# Mutating a minibinder against a bacterial glyoxalase

The target was a bacterial glyoxalase.

Target sequence: MKLNAGIITSKLDETKKFYRDVLGFGVRFESDWYILLHTPDGNDEIAFLQPEHPGQAPVFQPAFNGKGVFLTIEVEDVDAEYKRIKELKIPVVVELKNEDWGDRHFAVVDPNGIGIDFVKHTAPGS

Starting minibinder: GKKLNIDFKDVDTDDDLLKAADEMIEYAKENNPKLLRNVQRLRELFKEGELTFYQVKFLLMMEQAEELARQQ

Every structure and effect described here was computed, and none comes from a binding measurement.

## 1. N38D/E66G

This mutant gave a predicted gain over the starting design and became the current lead. In binder helix 2, Asn38 had only grazed the target, whereas Asp38 rested against target Ser31. Neighboring Arg37 gained a salt bridge to target Asp32. In helix 3, Gly66 stayed as marginal as the glutamate it replaced. Removing an acid near an acidic target loop may have helped, but neither mutation was tested alone.

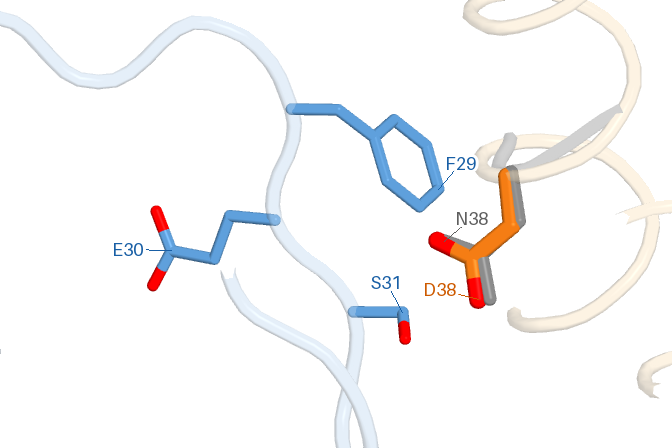
N38D beside target Phe29, Glu30 and Ser31, with the old side chain gray, the new one orange and target residues blue. Each close-up shows one of several predicted models, with close polar atoms joined by dashes; a bond that most other predictions lack is treated as absent in the text.

## 2. K34A/F58H

The pair was predicted to be neutral, and the current lead was kept. Ala34 in binder helix 2 could not make the lysine's salt bridge to target Asp32. In helix 3, His58 gave up the phenylalanine's packing against target Trp33 and only brushed target Gln56. Both contacts seemed dispensable here, perhaps partly because binder Arg37 still paired with Asp32.

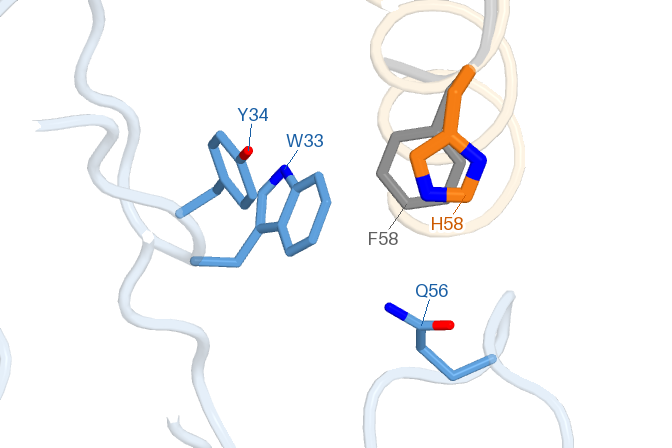
F58H with target Trp33, Tyr34 and Gln56.

## 3. L51V/G66R

Predicted affinity was essentially unchanged, so neither mutation was carried forward. Val51, in the binder loop, leaned on target Arg28 as leucine had. Arg66 reached target Trp33, His53 and Pro54 and formed a salt bridge with Asp32, while binder Lys34 and Arg37 lost theirs. The new contacts may simply have offset the old ones.

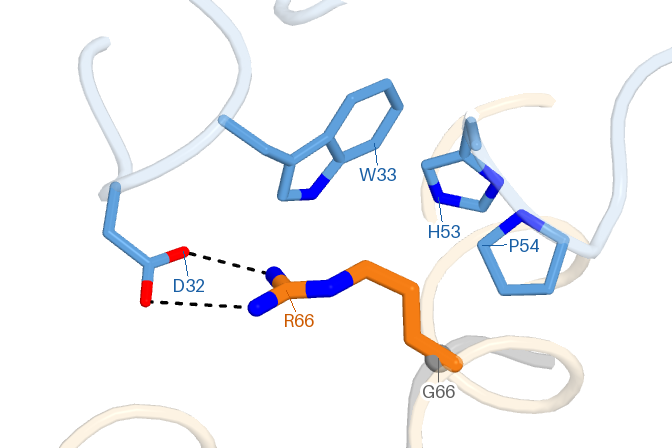
G66R with target Asp32, Trp33, His53 and Pro54.

## 4. A28G/L42A

Predicted affinity increased, making this mutant the current lead. Position 28, in binder helix 1, had no consistent target contact before or after. In helix 2, Ala42 kept little of the leucine's packing against target Phe29. However, binder Lys34, Phe58 and Glu63 gained packing with target Asp32, Tyr34 and Trp33, respectively. A smaller side chain may have let the helices settle more closely, though the glycine could also have contributed.

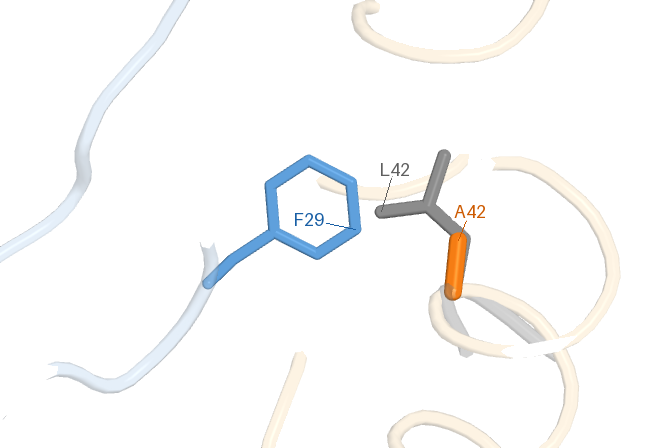
L42A next to target Phe29.

## 5. D38E/L51P

A large predicted loss followed, and the mutant was dropped. It could not be placed reliably on the target, so its contacts were unknown. Previously, binder Asp38 had lain against target Ser31 and Leu51 against target Arg28. Proline may have distorted the binder loop, or the longer glutamate may have fitted poorly.

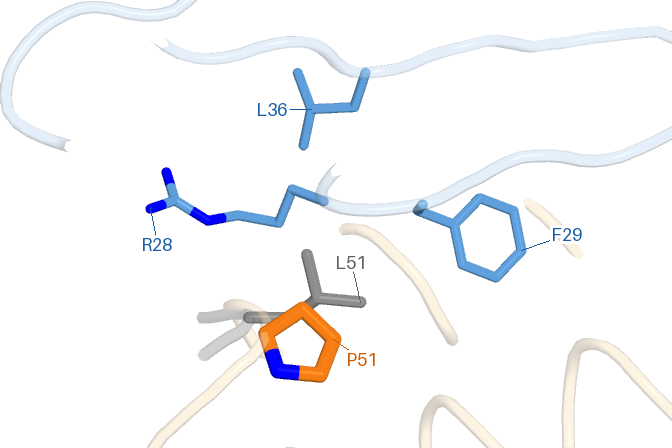
L51P, laid onto the earlier design's pose, with target Arg28, Phe29 and Leu36.

## 6. R37L/E50D/F58I

This combination was predicted to be strongly deleterious and was discarded. Binder Leu37 lost the salt bridge to target Asp32, and the shorter Asp50 in the loop no longer bridged to target Arg28. Ile58 lost the packing that phenylalanine had made with target Trp33 and Tyr34. With two charge pairs and an aromatic contact gone together, the cost could not be assigned to one mutation.

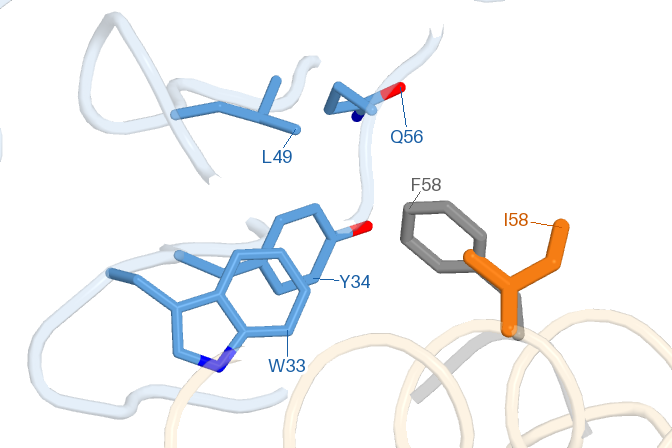
F58I with target Trp33, Tyr34, Leu49 and Gln56.

## 7. K34N/D38Y/E63M

Predicted affinity decreased, leaving the current lead in place. Binder Tyr38 kept the contact with target Ser31 and added packing and a hydrogen bond to the backbone of target Asp32. Yet Asn34 and Arg37 both lacked the former salt bridges to Asp32, and Met63 in helix 3 could not replace the glutamate's hydrogen bond to target Trp33. Those losses probably outweighed the tyrosine's additions.

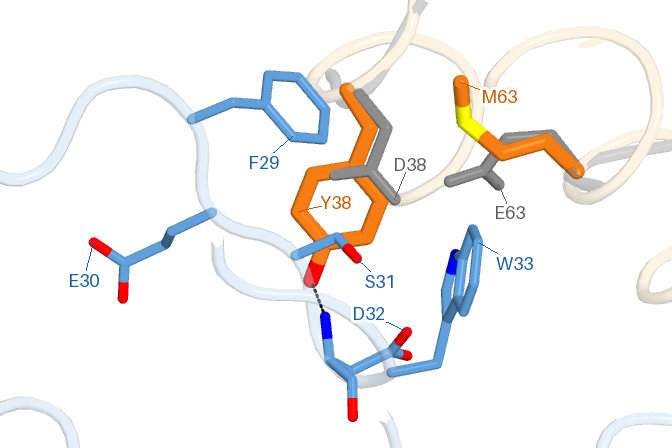
D38Y and E63M along target Phe29, Glu30, Ser31, Asp32 and Trp33.

## 8. E50A/E63R/A65W

The mutant showed a large predicted loss and was not kept. Binder Ala50 gave up the salt bridge to target Arg28, and Arg63 left target Trp33 to pair with target Asp32. Binder Arg37 lost its own bridge, while Asp38 came close to Asp32, where the like charges would be expected to repel. Trp65 in helix 3 lay against target Gly55, more closely than alanine had, without rescuing the mutant.

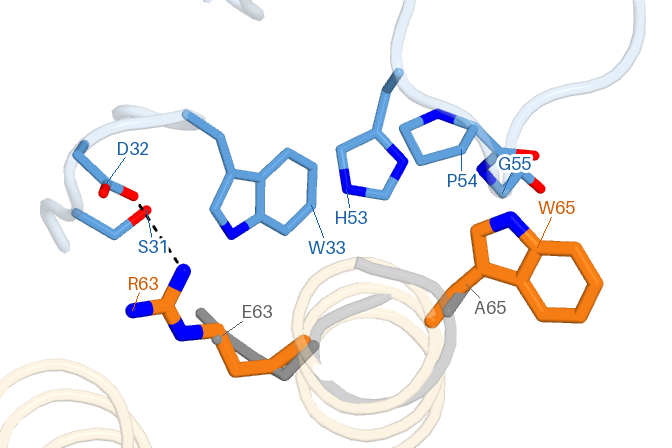
E63R and A65W with target Ser31, Asp32, Trp33, His53, Pro54 and Gly55.

## 9. F58W/M62E

Predicted affinity fell sharply, and the current lead stood. Binder Trp58 kept target Trp33 and Tyr34 and reached Leu49. In helix 3, Glu62 occupied much of the methionine's site among target Trp33, His53 and Gly55, adding hydrogen bonds to His53 and Gln56. Elsewhere, binder Arg37 lost its salt bridge and Glu63 its packing. Stripping water from a charged side chain in this partly enclosed site may have cost more than the hydrogen bonds returned.

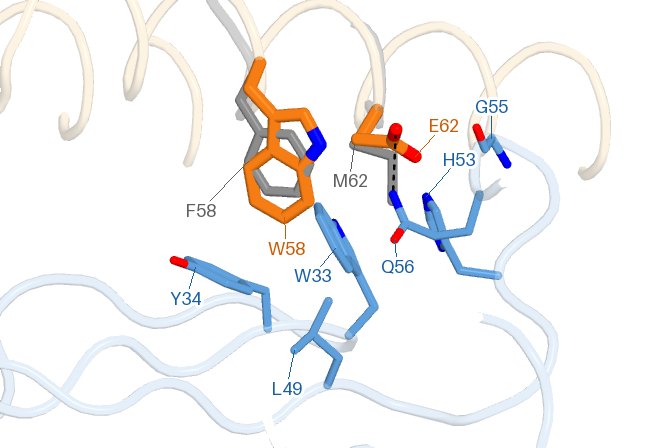
M62E and F58W with target Trp33, Tyr34, Leu49, His53, Gly55 and Gln56.

## 10. Q40K/K57H/L59I

These mutations were predicted to be beneficial and were carried forward as the current lead. Binder positions 40 and 57, in helices 2 and 3, had no lasting target contact in either form. Ile59 in helix 3 kept the leucine's contacts with target Phe29 and Tyr34 but not Trp33, while binder Phe58 extended to target Leu49. Branched isoleucine may have adjusted the hydrophobic fit, but the contacts did not clearly explain the gain.

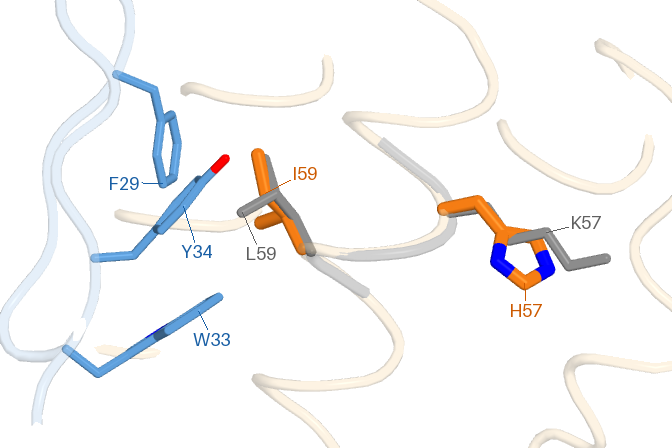
L59I and K57H with target Phe29, Trp33 and Tyr34.

## 11. K34L/E63K

The result was a large predicted loss, so the current lead was retained. Binder Leu34 left target Asp32. Lys63 bridged to Asp32 and still touched target Trp33, but lost the hydrogen bond to it. As with E63R, binder Arg37 lost its bridge and Asp38 approached Asp32, suggesting that a positive charge at 63 disturbed the arrangement around this target loop.

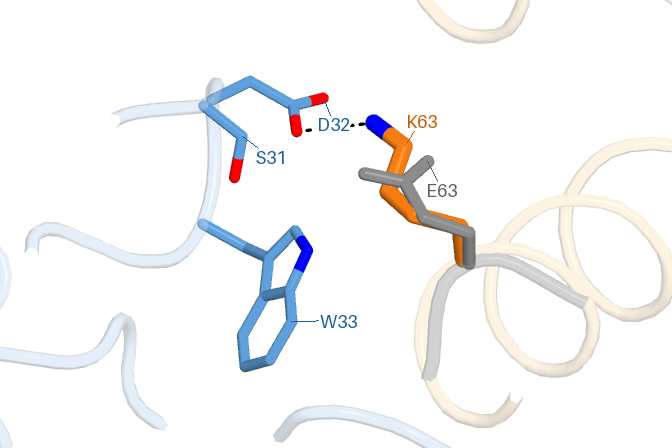
E63K with target Ser31, Asp32 and Trp33.

## 12. R41L/F58I/I59L

This mutant was also predicted to be strongly deleterious and was set aside. Binder Leu41 in helix 2 still lay against target Phe29, as arginine had, and Leu59 kept Phe29 and Tyr34. Ile58, however, lost target Trp33, Tyr34 and Leu49. Both mutants containing F58I fared badly, although His58 had been tolerated, so a flat ring may suit this position better than a branched chain.

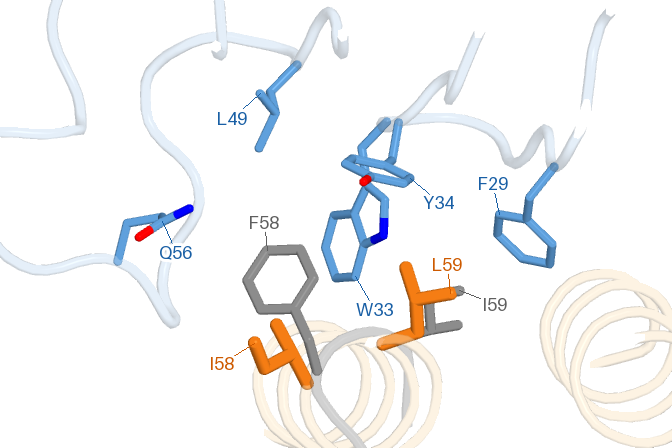
I59L and F58I with target Phe29, Trp33, Tyr34, Leu49 and Gln56.

## 13. E63D/G66A

The pair brought a predicted loss and was not adopted. Binder Asp63 preserved the hydrogen bond to target Trp33 but lost the glutamate's packing, and Arg37 lost its bridge to target Asp32. Ala66, like glycine, only skimmed target His53 and Pro54. Side-chain length at 63 therefore seemed to matter alongside charge.

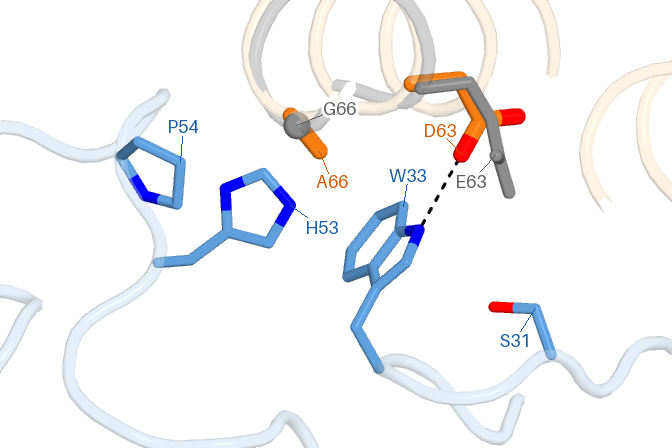
E63D and G66A with target Ser31, Trp33, His53 and Pro54.

## 14. L51F/E63Q/A69P

Predicted affinity decreased steeply, and the current lead was unchanged. Binder Phe51 spread from target Arg28 onto Phe29 and Leu36. Gln63 stayed against target Trp33 without the hydrogen bond, and binder Arg37 lost its bridge. Pro69 gave up the alanine's contact with target Pro54, possibly because proline disrupted the end of helix 3.

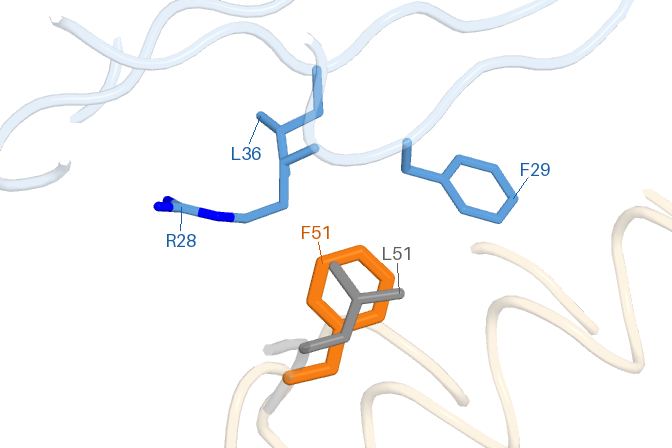
L51F with target Arg28, Phe29 and Leu36.

## 15. I59Y/A69M

A large predicted loss ruled this mutant out. Binder Tyr59 kept target Phe29 but exchanged Tyr34 for Trp33, while Met69 touched target Pro54 as alanine had. Binder Glu63 lost its packing and Arg37 its salt bridge. The tyrosine may have been too bulky for a site that accepted leucine and isoleucine.

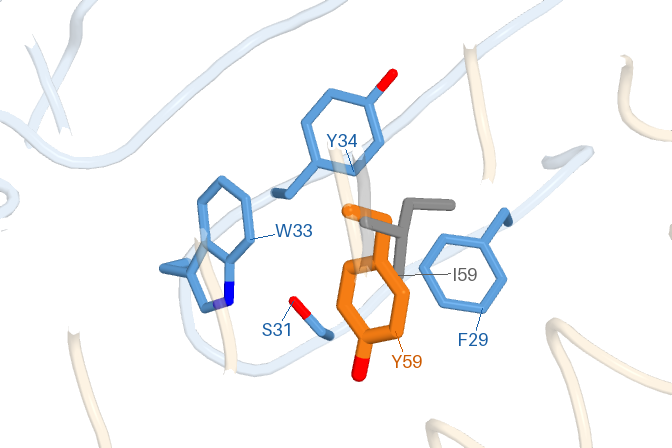
I59Y with target Phe29, Ser31, Trp33 and Tyr34.

## 16. R37F/L45P

The mutations were predicted to be strongly deleterious and were not kept. No dependable binding pose emerged. In the current lead, binder Arg37 had paired with target Asp32 and Leu45 had covered target Phe29. Phenylalanine removed the charge, and proline, which cannot donate a backbone hydrogen bond, probably destabilized helix 2.

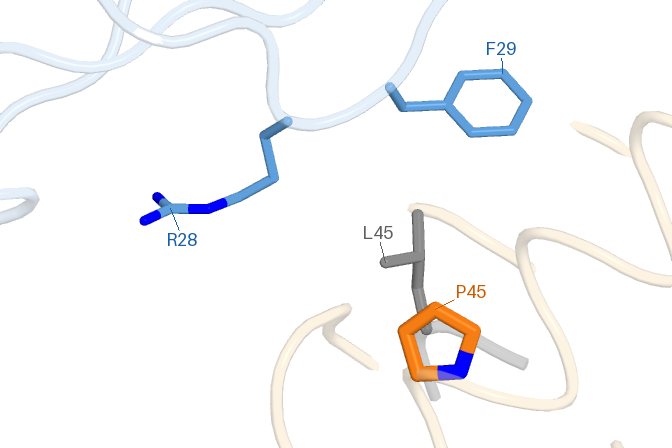
L45P, laid onto the earlier design's pose, with target Arg28 and Phe29.

## What the predictions favored

The best design was mutant 10, carrying A28G/N38D/Q40K/L42A/K57H/L59I/E66G. Its interface was modelled with confidence, and its predicted gain over the start was large.

Final sequence: GKKLNIDFKDVDTDDDLLKAADEMIEYGKENNPKLLRDVKRARELFKEGELTFYQVHFILMMEQAGELARQQ

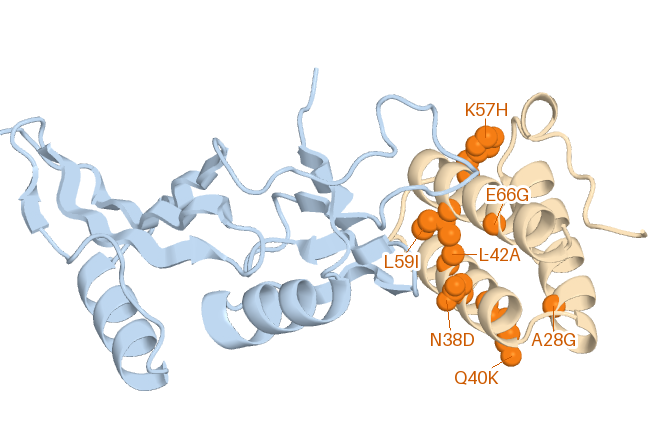
The whole final complex, with the target pale blue, the binder pale orange and side chains that differ from the start as orange spheres.

The predictions favored close-fitting cover over the target's aromatic residues. Binder Arg41, Ala42, Leu45 and Ile59 surrounded target Phe29, with a small residue at 42 and an aliphatic one at 59. Phe58 offered a ring to target Trp33, Tyr34 and Leu49, and uncharged Met62 sat between target Trp33 and the His53–Gln56 loop. Binder Leu51 and Ala69 rested against target Arg28 and Pro54.

Among polar contacts, they favored glutamate at binder 63 for target Trp33, glutamate at 50 for target Arg28, and a positive partner for target Asp32, supplied by Arg37 and the more dispensable Lys34. Binder Asp38 lay against target Ser31, and Gln55, which was never varied, hydrogen-bonded to target Glu45.

The predictions argued against replacing binder Glu63, shortening Glu50, or introducing isoleucine at 58, tyrosine at 59, an acid at 62, or proline at 45, 51 or 69. Because every mutant combined mutations, these preferences remained inferences. Extra contacts repeatedly failed to help when they came at the expense of existing ones.